Q: What surface does this 63-residue minibinder cover on its target, an acyl carrier protein from an unclassified Pseudoclavibacter?

Target sequence: MTQATRSAIQASLIELVQDEFLDGDEELTHETPLLEWGVLKSIELTRLVNFIETEYRVRVPAEAVIAENMRDINAISSLVENLLAVPASK

Starting binder: PRREIERLRARMSPEMQERGGKIIDKMKEKEGLEELSEEDLYVLQRKFLENPNSPYFKLLESI

Here is the predicted structure of the unmutated complex.
């Protein structure tokens, strides 16, 4: 758990969204409403899921990809923390 | 990745292939893209085979 602290997770996710989805043009906080503002559209959501699985070596269940979990960096970070707390399924 | 993408498509029923195609077409339309990357297609196909009726695809349709 020491490798992926909450603040490190948030920083990595903010960097991803700013650099890849916003081209570095927008100010972003952990509370910026990514879904409501259209920052996370269909392709961005898919790329976000892939980033999480690759960066943290976890599987993101399709059932977990819901608006509640994806609404902002804070919610996404909580999802990542939850996935890291439960070892890979059988 | 193109070979793996084709392998995953072969595991899909005709109904699943039609539904997956509609989702991909809608994503391309929303993004203004002619084609999705192989990485994007691979992720979508894996999740679709996992559960084609999951909240993931419902969310994709809503945003």
């Amino acid at each position: 758990m020491t490798q992926a602290t909450r603040s490190a997770i948030q920083a990595s996710l903010i960097e991803l969204v700013q650099d890849e989805f916003l081209d570095g043009d927008e100010e972003l906080t952990h509370e910026t409403p990514l879904l409501e503002w259209g920052v996370l559209k269909s392709i961005e959501l898919t790329r976000l899921v892939n980033f999480i699985e690759t960066e943290y070596r976890v599987r993101v269940p399709a059932e977990a990809v819901i608006a509640e979990n994806m609404r902002d960096i804070n919610a996404i970070s909580s999802l990542v923390e939850n996935l890291l707390a439960v070892p890979a399924s059988k | 990745p193109r070979r793996e993408i084709e392998r995953l498509r072969a595991r899909m029923s005709p109904e699943m292939q039609e539904r997956g195609g509609k989702i991909i077409d809608k994503m391309k339309e929303k993004e203004g893209l002619e084609e999705l990357s192989e990485e994007d297609l691979y992720v979508l196909q894996r999740k679709f085979l996992e559960n084609p009726n999951s909240p993931y695809f419902k969310l994709l349709e809503s945003i």

A: It covers the target's helical stretch from S42 to E53 and the loops and short helical turns from V60 to A67. The binder's helix 2 meets target S42 and I43, helix 3 runs past T46, N50 and E53, and helix 4 rests on a hydrophobic patch around L45 and V65. None of these binders has been made or assayed, so all structures and outcomes are computed.

Q: With the starting binder as the baseline, does the candidate N51->K/L59->Y improve binding?

A: No, predicted binding declines sharply. In the baseline, binder N51 hydrogen-bonds to target E63, and binder L59 sits against target L45, V65, I66 and A67. Tyrosine may be too bulky there, but the candidate cannot be placed reliably, so neither substitution can be singled out.

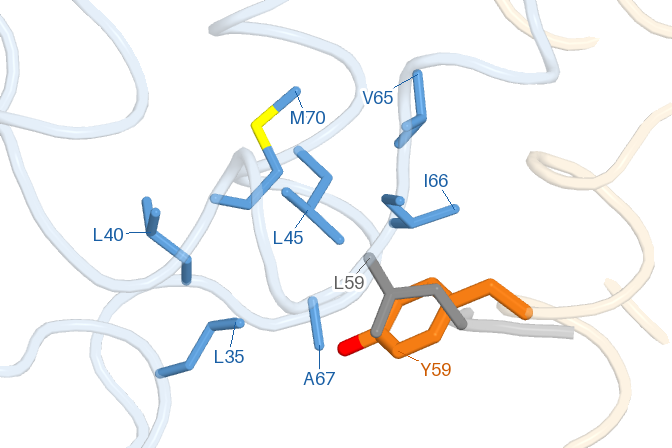
L59->Y near target L45, V65, I66 and A67, with the old side chain gray, the new one orange and target residues blue. Each close-up shows one of several predicted models, with close polar atoms joined by dashes; the description keeps to bonds found in a majority of the models.

Q: Does M27->S tighten or loosen the complex?

A: It greatly loosens the modelled complex, leaving no dependable binding arrangement. The helix 2 methionine lies against target S42 and I43, and a short, polar serine probably cannot supply that nonpolar cover.

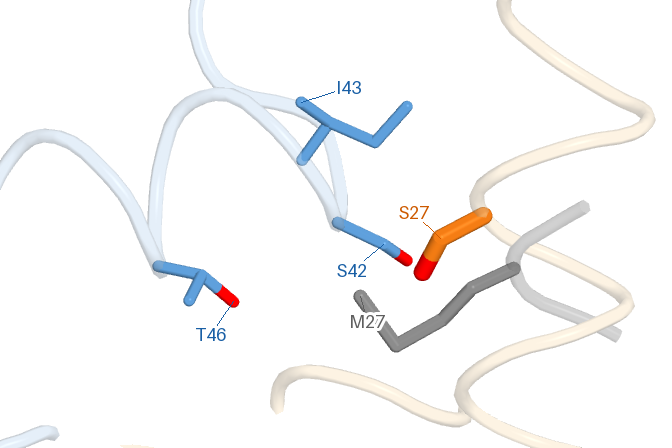
M27->S beside target S42, I43 and T46.

Q: Consider L36->I/E50->R. Does it raise, lower or preserve binding?

A: It is predicted to lower it greatly. The binder's loop residue L36 only grazes target I43, while E50 in helix 3 hydrogen-bonds to the backbone of target A62. Losing that bond could matter, though the candidate's placement is too uncertain to tell.

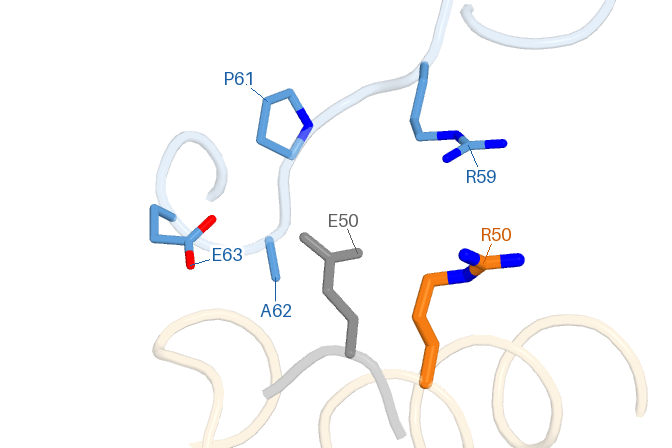
E50->R with target R59, P61, A62 and E63.

Q: How does D40->I/Y56->F rank against the baseline?

A: Above it in predicted binding, so it becomes the baseline. In helix 3, isoleucine gives up a salt bridge to target R47 but touches I43, T46 and R47. In helix 4, phenylalanine loses the hydrogen bond to target T46, keeps L45, A62 and V65, and forms backbone hydrogen bonds with A62 and V65. Nonpolar contact seems to suit this surface, though either substitution could be responsible.

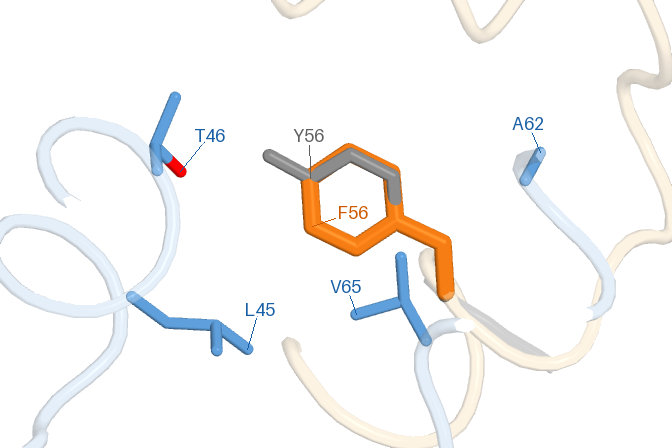
Y56->F among target L45, T46, A62 and V65.

Q: What happens to affinity with E50->I?

A: Predicted affinity falls. The binder's glutamate touches target A62 and bonds to its backbone, whereas isoleucine makes no lasting contact. That bond apparently outweighs any repulsion from target E63.

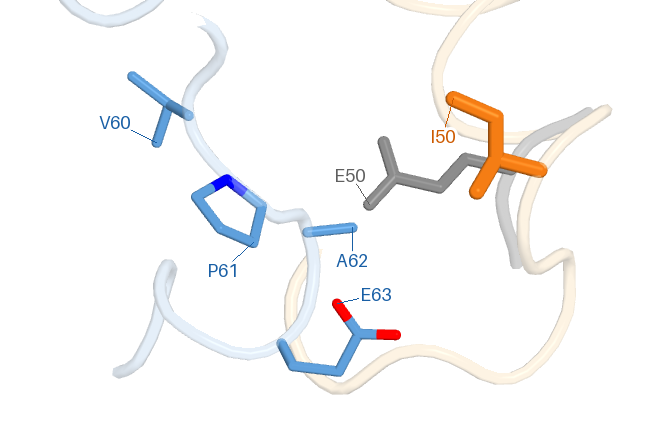
E50->I near target V60, P61, A62 and E63.

Q: Does binding get worse or better with I40->D/V43->I?

A: Worse, the prediction says. Aspartate restores the salt bridge to target R47 but loses T46, and the binder's new isoleucine touches target T46 and N50 just as valine does. Binder E50 also slips off target A62. Reduced packing may be the cost, but the substitutions cannot be separated.

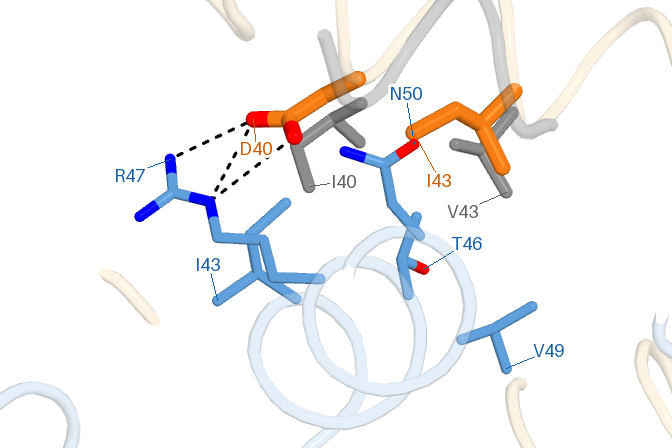
I40->D/V43->I with target I43, T46, R47, V49 and N50.

Q: Does E31->V/E39->Q improve on the baseline?

A: No, computed binding declines. Valine in helix 2 keeps contact with target I43 and removes a negative charge near target E44, while glutamine gains a hydrogen bond to target N50. Binder E35 picks up target I43, and binder E50 loses its packing against target A62. These mostly favorable changes leave the decline unexplained.

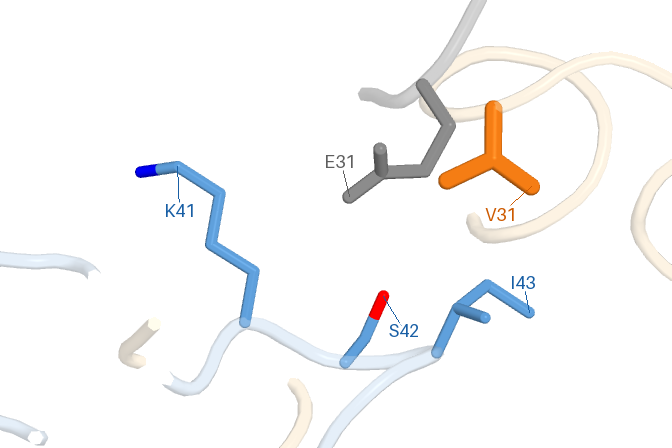
E31->V beside target K41, S42 and I43.

Q: Is the complex tighter or looser with E31->L/R46->K?

A: Much looser in the model, with no trustworthy arrangement. Leucine removes the charge near target E44, and lysine replaces the helix 3 arginine that pairs with target E53. Lysine's shorter reach might weaken that salt bridge, but leucine could also be at fault.

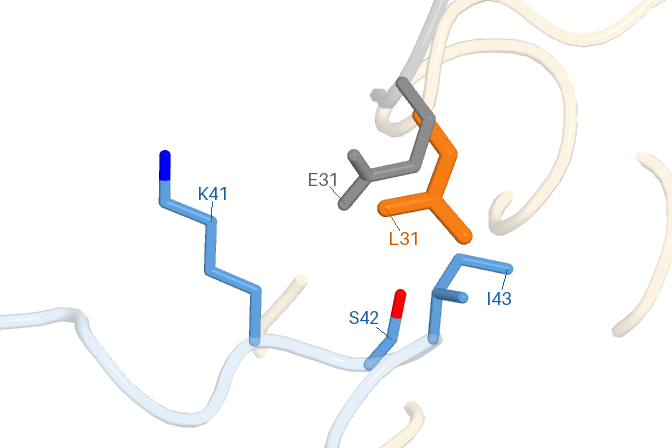
E31->L, laid onto the earlier design's pose, near target K41, S42 and I43.

Q: Take G20->L/E35->Q. Does it raise, lower or preserve binding?

A: It raises predicted binding, and both substitutions enter the baseline. Neither position holds a persistent contact with the target before or after, so contacts do not explain the gain. Leucine favors a helix more than glycine does and might steady the binder's helix 2.

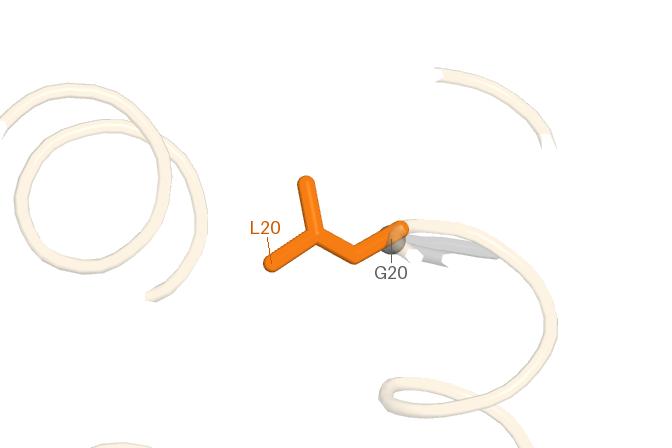
G20->L, with no target residue close enough to be drawn.

Q: Where does E31->R rank?

A: Above the baseline in the predictions, and it is carried forward. Arginine retains contact with target I43 and turns a like-charge encounter with target E44 into a salt bridge. That pairing, which neither valine nor leucine can offer, is the likely source of the gain.

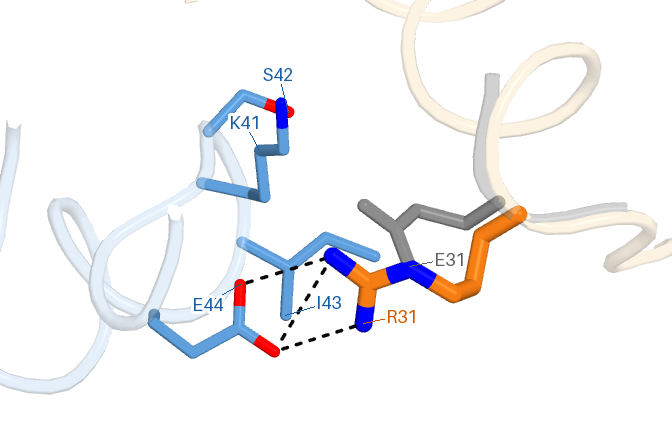
E31->R with target K41, S42, I43 and E44.

Q: What does L59->W/I63->L do to affinity?

A: Computed affinity falls. Tryptophan keeps leucine's partners and also reaches target L35 and M70. However, the binder's last residue loses target L45, as do binder F56 and L60, and binder E50 loses its packing with target A62. The larger ring may push its neighbors off the patch, or the change at the terminus may spoil the fit.

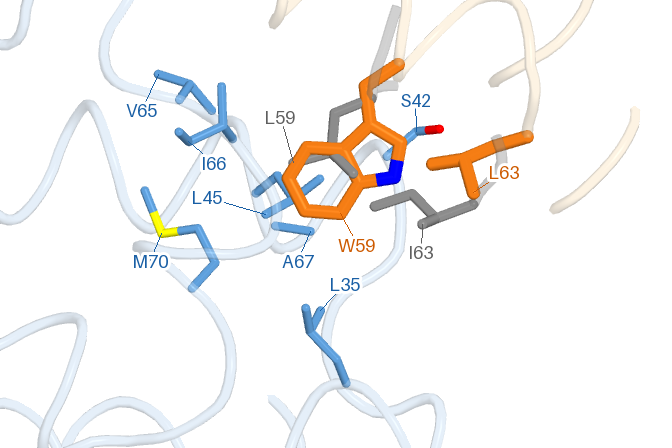
L59->W/I63->L around target L35, S42, L45, V65, I66, A67 and M70.

Q: Is binding better or worse with S54->T?

A: Far worse, by prediction, and the binder finds no reliable placement. This serine sits in the loop before helix 4, against target A62. Threonine adds only a methyl group, which suggests that the space is tight or the loop tolerates branching poorly.

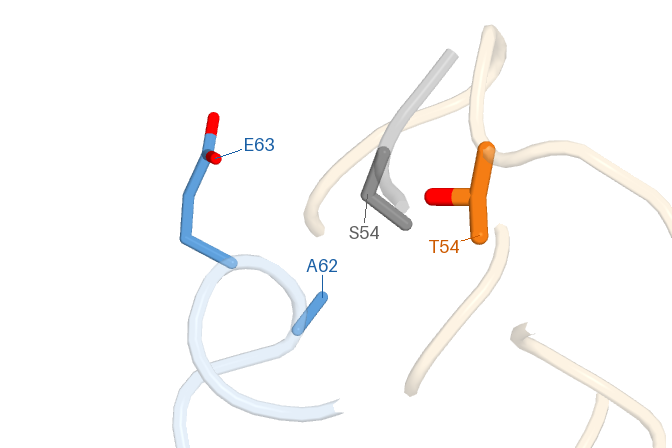
S54->T, laid onto the earlier design's pose, beside target A62 and E63.

Q: Does R46->P/L59->A bind better than the baseline?

A: No, predicted binding drops steeply, and the model cannot settle on an arrangement. Proline removes the arginine that pairs with target E53 and may disrupt helix 3. Alanine is probably too small to cover target L45, V65, I66 and A67. Either could account for the loss.

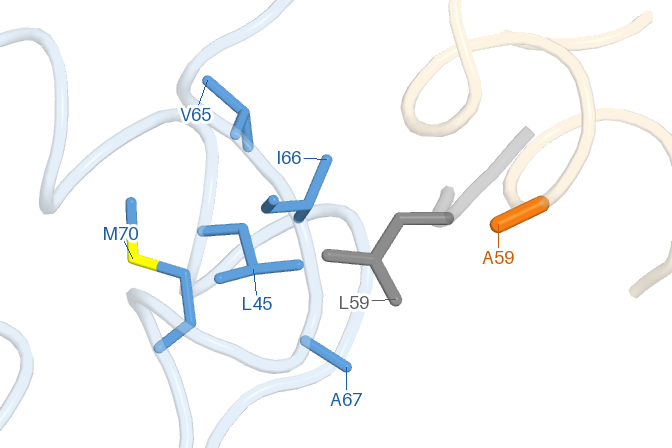
L59->A facing target L45, V65, I66, A67 and M70.

Q: Does S37->D/V43->T tighten or loosen the complex?

A: It tightens the modelled complex and becomes the baseline. The loop serine has no regular partner, whereas aspartate forms a salt bridge with target R47. Threonine, shaped much like valine, keeps target T46 and N50, loses V49 and adds a hydrogen bond to N50. Both new polar interactions plausibly help, in unknown shares.

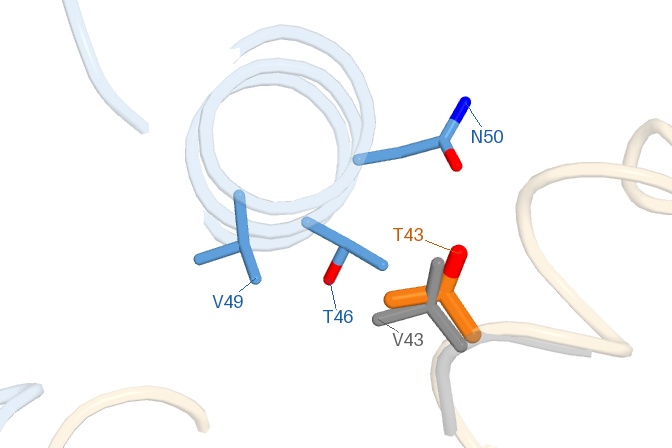
V43->T beside target T46, V49 and N50.

Q: Consider I40->Y/I63->W. Is binding raised, lowered or preserved?

A: Lowered greatly, in the prediction. Tyrosine adds target I43 to its contacts, and tryptophan adds target L35 but loses the backbone hydrogen bond to K41. Binder F56 comes away from target T46 and A62, and binder E50 stops packing against A62. The extra bulk may gain contact at the edges at the center's expense.

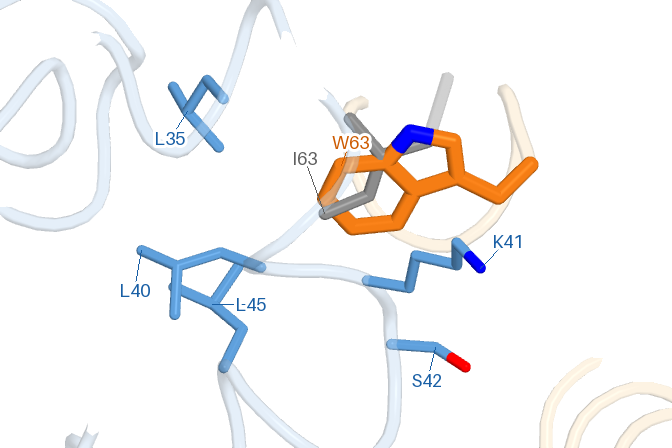
I63->W near target L35, L40, K41, S42 and L45.

Q: How should R31->H/K47->A be ranked?

A: Far below the baseline in predicted binding. Histidine gains contacts with target K41 and S42 but forfeits the salt bridge to E44. Alanine in helix 3 only brushes target A62, losing lysine's salt bridge to E53 and hydrogen bond to the V60 backbone. Binder Q35 and E39 find new contacts around target R47, which apparently do not compensate.

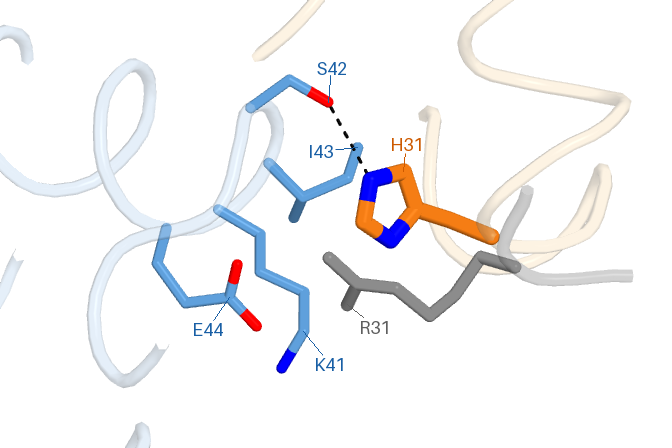
R31->H with target K41, S42, I43 and E44.

Q: What happens to affinity with L44->K/K47->E?

A: Expected affinity falls sharply, and no credible arrangement emerges. Lysine puts a charge where binder L44 lies against target T46, and glutamate would face the like-charged target E53 in place of a salt bridge. Both look unfavorable, and their effects cannot be told apart.

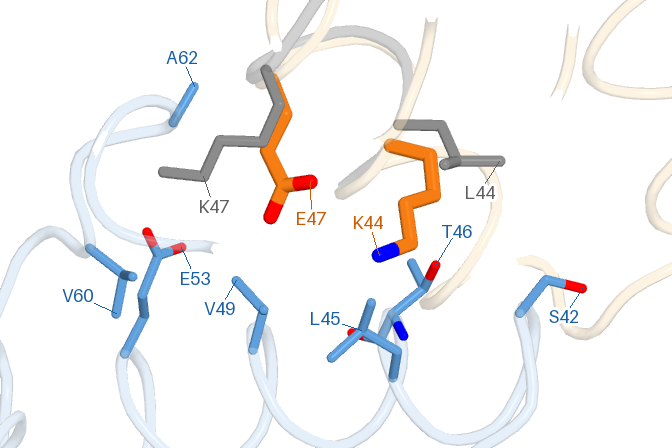
L44->K/K47->E, laid onto the earlier design's pose, near target L45, T46, V49, E53, V60 and A62.

Q: With E50->K, does binding to the target get worse or better?

A: Worse, as modelled. Lysine might seem a good match for target E63, yet it finds no stable partner and loses the hydrogen bond to the A62 backbone. As with isoleucine, that bond seems to matter more than relieving the repulsion.

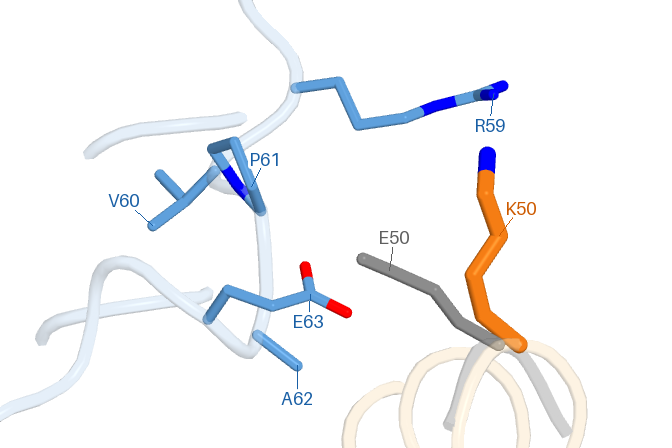
E50->K with target R59, V60, P61, A62 and E63.

Q: Which design is best overall?

A: The one carrying G20->L/E31->R/E35->Q/S37->D/D40->I/V43->T/Y56->F. Its predicted binding is far better than the starting binder's, and its interface is modelled with confidence.

Final binder: PRREIERLRARMSPEMQERLGKIIDKMKEKRGLEQLDEEILYTLQRKFLENPNSPFFKLLESI

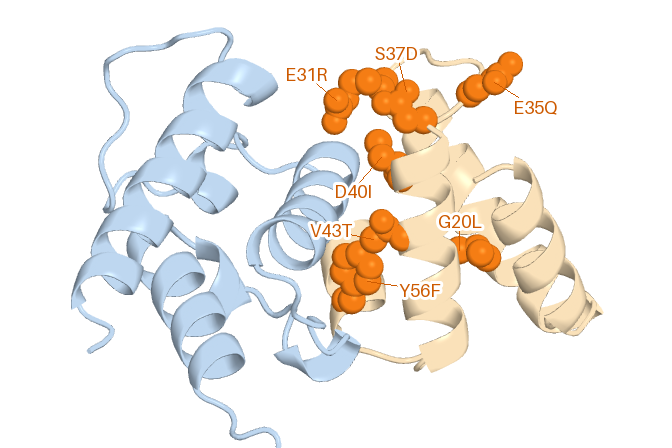
The whole final complex, with the target pale blue, the binder pale orange and side chains that differ from the start as orange spheres.

Q: What does this target want from a binder?

A: The predictions favor a nonpolar center of well-fitted side chains. Binder F56, L59, L60 and I63 cover the patch around target L45 and V65, binder M27 covers target S42 and I43, and binder I40 and L44 meet target T46.

Around that center they favor matched polar partners: binder R31 for target E44, binder D37 for target R47, binder R46 and K47 for target E53, and binder T43 for target N50. Near target A62, they favor a small serine at binder position 54 and a hydrogen-bonding glutamate at 50.

The clearest things to avoid are shrinking binder M27 to serine, branching S54 and replacing E50. Paired substitutions also argue, less certainly, against large rings at binder positions 40, 59 and 63, alanine at 59, and giving up R46 or K47.